Side-chain swaps in a minibinder against a VapC toxin

The target is a bacterial VapC family toxin from a type II toxin-antitoxin system.

Target sequence: MNLLLDTHTLLWFLADSTKLTTAAKSVIEDPANKRWLSPISLLEIAIKIRIDKLRVAEPFDALFPSSLLMNKIELIPILPRHIAPLTALPMYHRDPFDRLIAATAQADDFVLVSADSAFDRYGLARIW

Starting binder sequence: QFNVKDDPDIMSAFPIIAKSLDDEAKRLMIEYLASIVNDPDYFDDDEQELRAVLYGLKEYLENN

Folding the sequences together gives this model.
Amino acid sequence: MNLLLDTHTLLWFLADSTKLTTAAKSVIEDPANKRWLSPISLLEIAIKIRIDKLRVAEPFDALFPSSLLMNKIELIPILPRHIAPLTALPMYHRDPFDRLIAATAQADDFVLVSADSAFDRYGLARIW
Amino acid sequence: QFNVKDDPDIMSAFPIIAKSLDDEAKRLMIEYLASIVNDPDYFDDDEQELRAVLYGLKEYLENN
């Protein structure tokens, strides 16, 4: 499967957090699957650190991109087909990061690994 | 006030995003960002730092 991790799933996976379900951890760790991240999630992390909504143990540039390489998590190019639908996407998410993630998963048939059940409303495959 | 250019983490993320965009995707992203940062109803009063970062990304893409 081609797995798209949302921002929280990435952070919980890197921290080996108990907030990650057994199902989510199993599919991320399965070598038969490919793990993908939108570059927009890296911007979301930087913003959340800045506004004190997220704490990380290491500086951003020490943690990224090295943690992605170590865990075989690849960055997805942001393609015109991921951006063009955003203006017509139903407003189940107002957050522009989640909207780009949803549009990306729709366009390229990713399986989302996300705790956020609102993604189901776009008709996306989701594991949690 | 919050200045995007003073945040090293945010400033390090912008090139990563820019490198992920071909020329057409960059134009579409600039248009999308403009549509939301210029919409007076899109961002709530407590989301103005987020708006400022997305405005900064738009400017970065326009110049890089």
């Amino acid at each position: 499967m081609n797995l798209l991790l949302d921002t929280h799933t990435l952070l919980w996976f890197l921290a080996d957090s108990t907030k990650l379900t057994t199902a989510a951890k199993s599919v991320i760790e399965d070598p038969a699957n490919k793990r993908w991240l939108s570059p927009i999630s890296l911007l979301e992390i930087a913003i959340k650190i800045r506004i004190d909504k997220l704490r990380v143990a290491e500086p951003f540039d020490a943690l990224f991109p090295s943690s992605l390489l170590m865990n075989k998590i690849e960055l997805i190019p942001i393609l015109p087909r991921h951006i063009a639908p955003l203006t017509a996407l139903p407003m189940y998410h107002r957050d522009p990061f989640d909207r780009l993630i949803a549009a990306t998963a729709q366009a390229d048939d990713f399986v989302l690994v996300s705790a956020d059940s609102a993604f189901d409303r776009y008709g996306l495959a989701r594991i949690w | 006030q919050f200045n995007v250019k003073d945040d090293p983490d945010i400033m390090s993320a912008f090139p990563i995003i820019a490198k992920s965009l071909d020329d057409e995707a960059k134009r579409l992203m600039i248009e999308y960002l403009a549509s939301i940062v210029n919409d007076p109803d899109y961002f709530d009063d407590d989301e103005q730092e987020l708006r400022a970062v997305l405005y900064g990304l738009k400017e970065y893409l326009e110049n890089n």

The 64-residue binder lays three helices on a largely hydrophobic surface. Helix 1 follows the target from Pro39 to Arg50, helix 2 covers target Pro80, Ile83 and Leu86, and helix 3 meets target Leu43, Ile47 and Phe97. Binder loops make polar contacts with target Arg50 and Arg94. All structures and binding outcomes here are computed rather than measured. Each round starts from the best design so far.

Round 1. The swaps are I17E, A25T and E49I. Binder Ile17 touches target Pro39, Ile40 and Leu43, Ala25 touches target Leu79 and Pro80, and Glu49 touches target Ile51. The binder's predicted hold is essentially unchanged, and the swaps are dropped. Glu17 makes no lasting contact, Thr25 shifts to target Ile78, and Ile49 keeps its partner. New packing elsewhere may offset the losses.

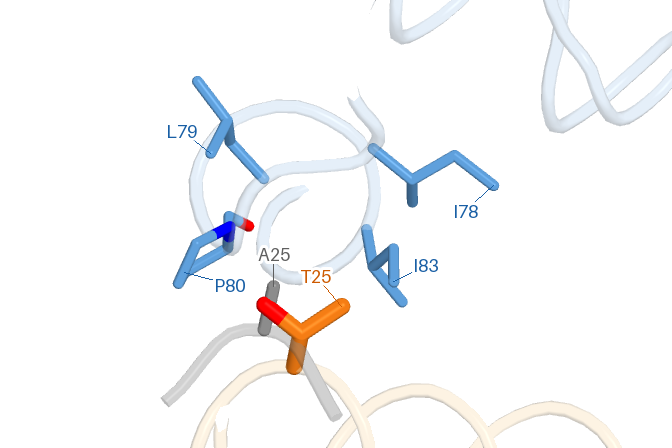
A25T beside target Ile78, Leu79 and Pro80, with the old side chain gray, the new one orange and target residues blue. Here and below, any dashes link polar atoms that lie close in one sampled model; only those that persist from model to model count as bonds in the text.

Round 2. S12A changes a serine that grazes target Phe60, and A25M lengthens the alanine facing target Leu79 and Pro80. The variant is predicted to bind far less avidly. Its placement is too uncertain for contacts to explain why.

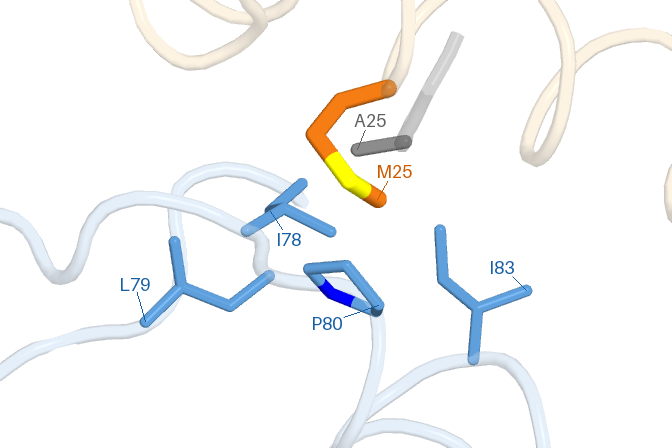
A25M with target Ile78, Leu79 and Pro80.

Round 3. F14L, A25D and V53T replace residues touching, respectively, target Leu43, Leu79 and Pro80, and Leu43 and Ile47. Predicted affinity falls sharply. All three keep their partners, although binder Ile10 and Glu24 lose contacts. Placing a carboxylate and a hydroxyl against nonpolar surfaces may be costly, since both must shed water.

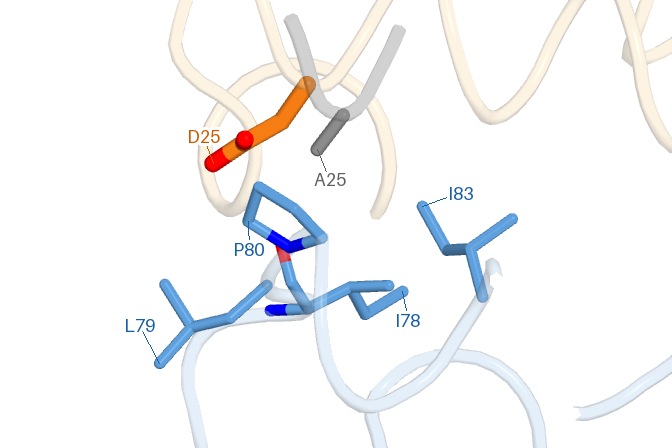
A25D with target Ile78, Leu79 and Pro80.

Round 4. I17Y, E24A and Y32F alter residues lying, respectively, on the target's Pro39 patch, Pro80 and Leu86. The modelled hold is much weaker. Tyr17 keeps its partners, Ala24 nearly loses target Pro80, and Phe32 adds target Pro96 and Leu100. Binder Ile16 and Val53 lose contacts, so the bulky tyrosine may disturb the fit, though no swap is isolated.

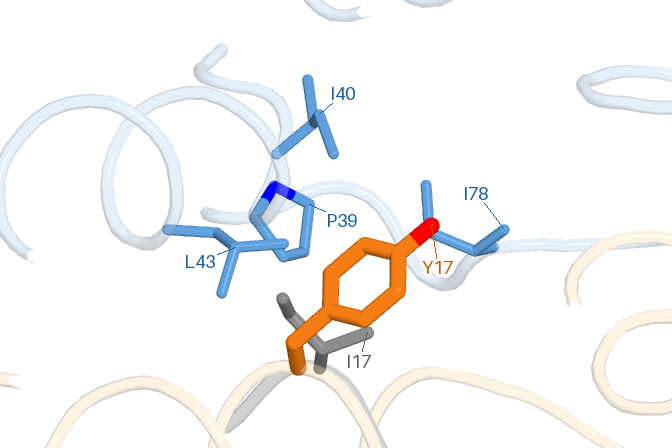
I17Y with target Pro39, Ile40 and Leu43.

Round 5. S20Q accompanies A25V. Binder Ser20 rests on target Pro39 and shares a backbone hydrogen bond with target Ile78, beside Ala25's site. Binding is expected to be far less avid. Gln20 preserves both interactions and Val25 adds target Ile78, but binder Ile17 leaves target Ile40. The valine may nudge helix 1 out of place.

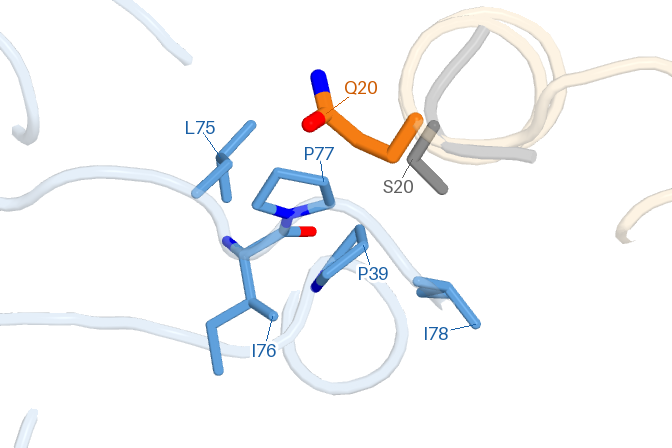
S20Q with target Pro39 and Ile78.

Round 6. D7W replaces a loop aspartate that forms a salt bridge with target Arg50. Predicted affinity stays about level, and the swap is dropped. Trp7 lies against the arginine, which now pairs with binder Glu49, perhaps compensating for the lost bridge.

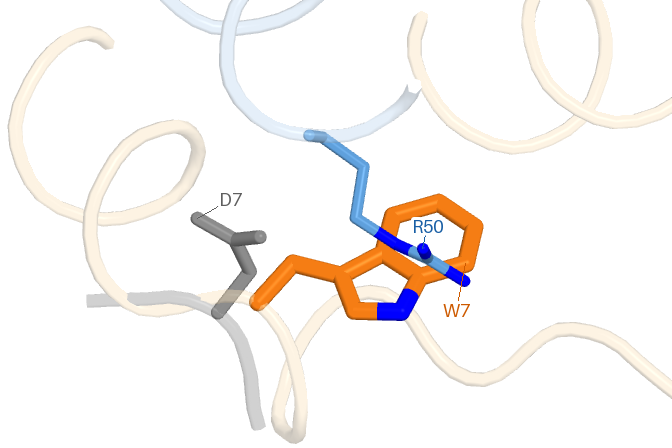
D7W with target Arg50.

Round 7. D9N neutralizes a helix 1 residue touching target Ala46 and Phe60. The binder's predicted hold is stronger, and the swap is carried forward. Asn9 has the same partners. An amide of similar size probably costs less than a carboxylate to shelter against these nonpolar side chains.

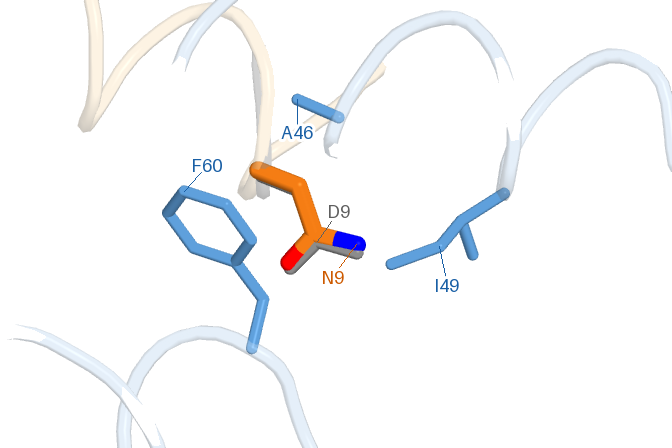
D9N with target Ala46, Ile49 and Phe60.

Round 8. A25V changes the alanine on target Leu79 and Pro80, while F43M replaces a loop residue brushing target Arg94. The variant is predicted to bind far less avidly than the best design so far. Met43 finds no stable partner. As in round 5, Val25 adds target Ile78 while binder Ile17 loses target Ile40, which casts suspicion on the valine.

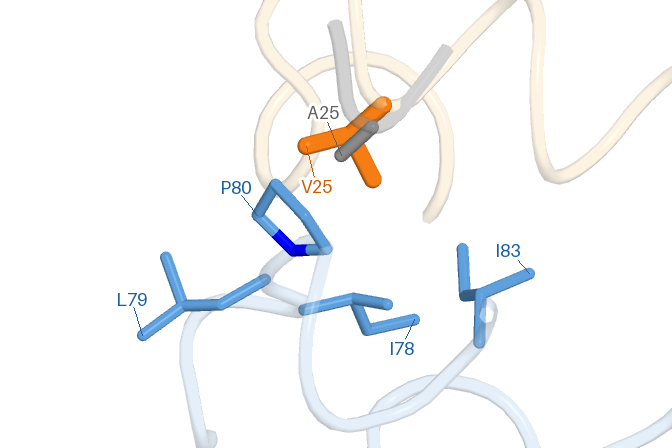
A25V with target Ile78, Leu79 and Pro80.

Round 9. S20A removes the hydroxyl from the serine beside target Pro39 and Ile78. Computed affinity is about the same, so Ser20 stays. Ala20 touches both residues and retains the backbone hydrogen bond, suggesting that the hydroxyl contributes little.

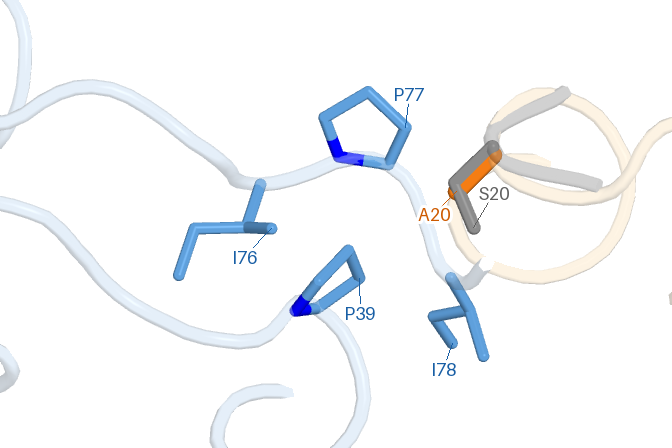
S20A with target Pro39 and Ile78.

Round 10. S12K and F14Y alter the serine near target Phe60 and the phenylalanine on target Leu43. The modelled hold strengthens, and both swaps are kept. Lys12 forms a salt bridge with target Asp61, Tyr14 stays on target Leu43, and binder Tyr42 gains target Pro96. The charge pair is a plausible cause, but the two swaps cannot be separated.

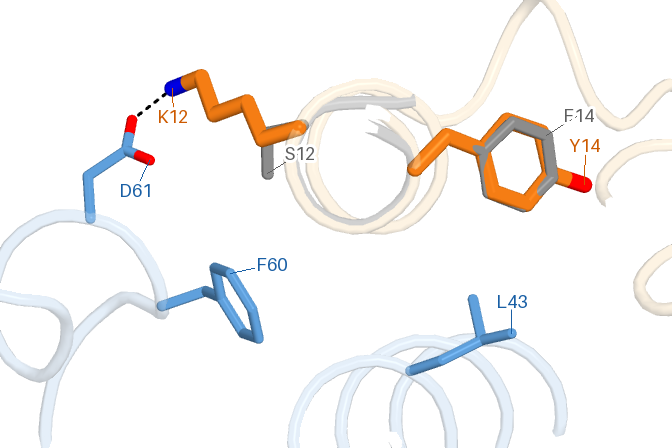
S12K and F14Y with target Leu43, Phe60 and Asp61.

Round 11. D7N removes the charge paired with target Arg50. The variant is expected to bind about as well as the best design so far and is set aside. Asn7 touches the arginine without a salt bridge, which suggests that this bridge is worth little.

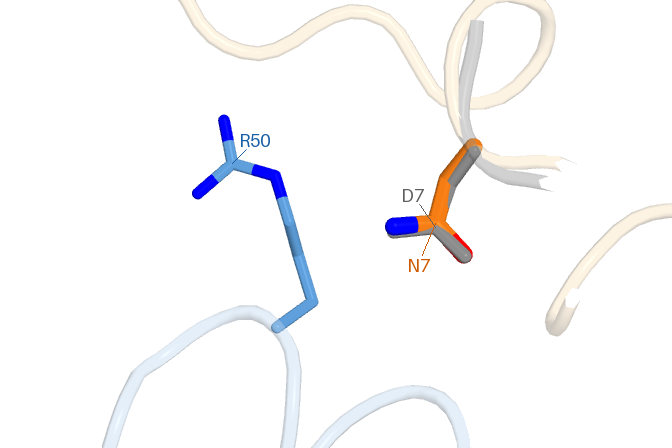
D7N with target Arg50.

Round 12. S20E and Y32I replace the serine on target Pro39 and the tyrosine on target Leu86. Predicted affinity goes down. Glu20 adds target Leu75 and Ile32 keeps its partner, but binder Ile36 and Tyr42 leave target Pro96, and binder Lys12 loses its salt bridge. Removing the ring may loosen nearby packing, or the glutamate may suit its nonpolar neighbors poorly.

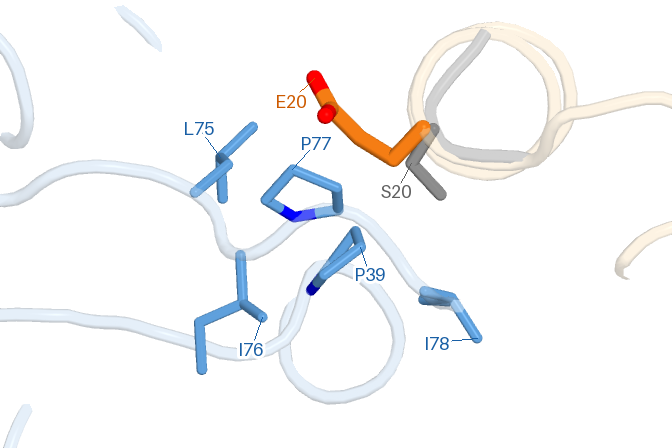
S20E with target Pro39, Leu75 and Ile78.

Round 13. F2Q and F43W replace loop phenylalanines, the first against target Arg50 and the second skimming target Arg94. The predicted hold is weaker. Gln2 trades packing for a backbone hydrogen bond to target Arg50, while Trp43 only grazes target Arg94 and Pro96. The bond may not repay the lost aromatic contact.

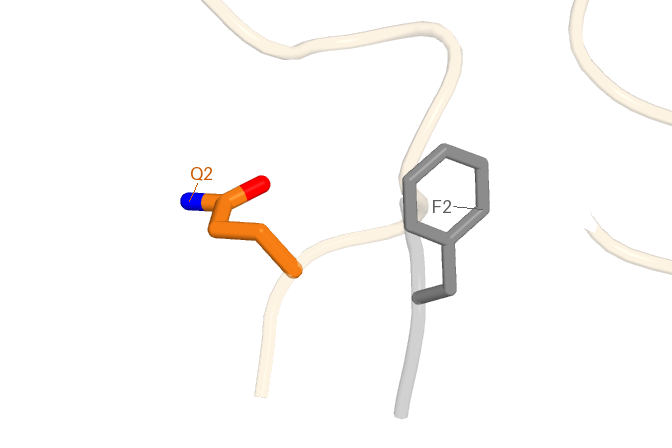
F2Q, with the old binder laid onto the new pose.

Round 14. I10Y, I16F and V53L change residues touching, respectively, target Ala46 and Ile47, Leu42, and Leu43 and Ile47. Binding is predicted to be less avid. Phe16 adds target Pro39 and Leu75, but Tyr10 has no lasting partner and Leu53 loses target Leu43. Poorer packing along this target helix probably outweighs the gains.

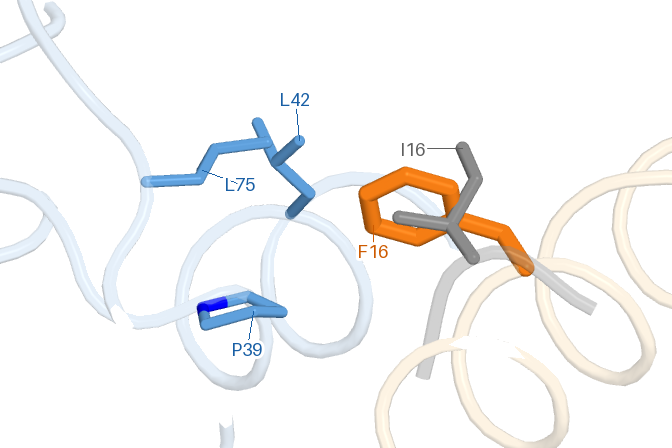
I16F with target Pro39, Leu42 and Leu75.

Round 15. L28E puts a charge where leucine meets target Pro80 and Ile83. The affinity prediction is roughly flat, so Leu28 remains. Glu28 keeps only target Ile83, perhaps touching it with its methylene groups while the carboxylate stays in water.

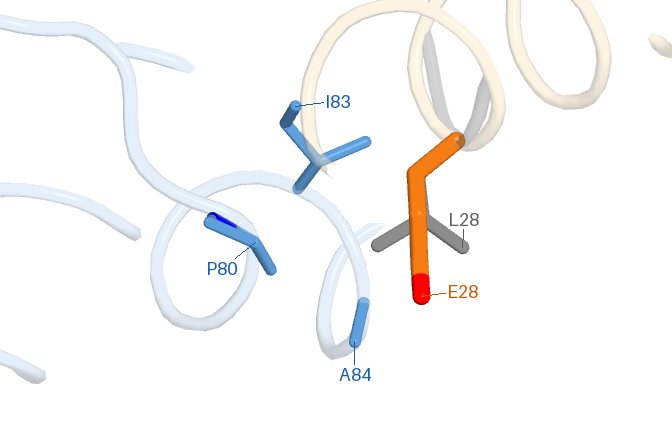
L28E with target Pro80, Ile83 and Ala84.

Round 16. A13L, L21M and Y32W replace residues on target Leu43, Ile78 and Leu86, respectively. The predicted hold is stronger, and all three are kept. Each retains its partner, while Leu13 adds target Leu42 and Phe60 and Trp32 adds target Pro96. Binder Asp46 also pairs with target Lys53. Broader hydrophobic coverage probably helps, though no single swap can be credited.

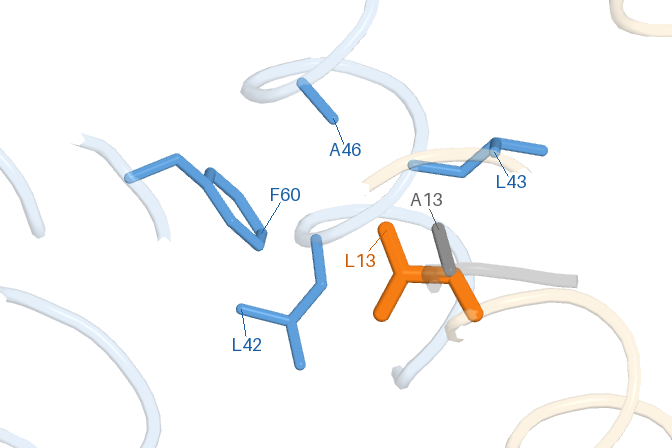
A13L with target Leu42, Leu43 and Phe60.

The best design overall carries D9N, S12K, A13L, F14Y, L21M and Y32W, and is predicted to bind far better than the starting design.

Final binder sequence: QFNVKDDPNIMKLYPIIAKSMDDEAKRLMIEWLASIVNDPDYFDDDEQELRAVLYGLKEYLENN

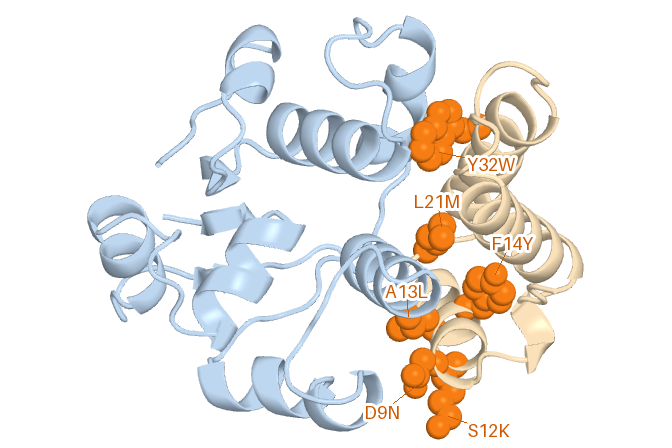
The final complex, with the target pale blue, the binder pale orange and side chains that differ from the start as orange spheres.

For this target, the predictions favor broad, well-fitted hydrophobic coverage. Binder Ile10, Leu13, Tyr14 and Val53 cover the target helix around Leu43 and Ile47. Binder Met21 and Met29 meet target Ile78, the large ring of Trp32 spans target Leu86 and Pro96, and binder Leu50 and Leu54 cover target Phe97. Backbone hydrogen bonds tie binder position 20 to target Ile78, and positions 41 and 42 to target Arg94.

The clearest single preference is for neutral asparagine over aspartate at binder position 9. Lys12 is favored together with Tyr14, although its salt bridge is not among the final contacts. Binder positions 7 and 28 tolerate the swaps tried.

The predictions also favor keeping binder Ala25. Variants with methionine, aspartate or valine there fare far worse, but all carry other swaps and a threonine variant holds level, so size alone is no explanation. They likewise disfavor the combinations that reshape binder Ile10 or Val53, or that remove the rings at binder positions 2 and 32.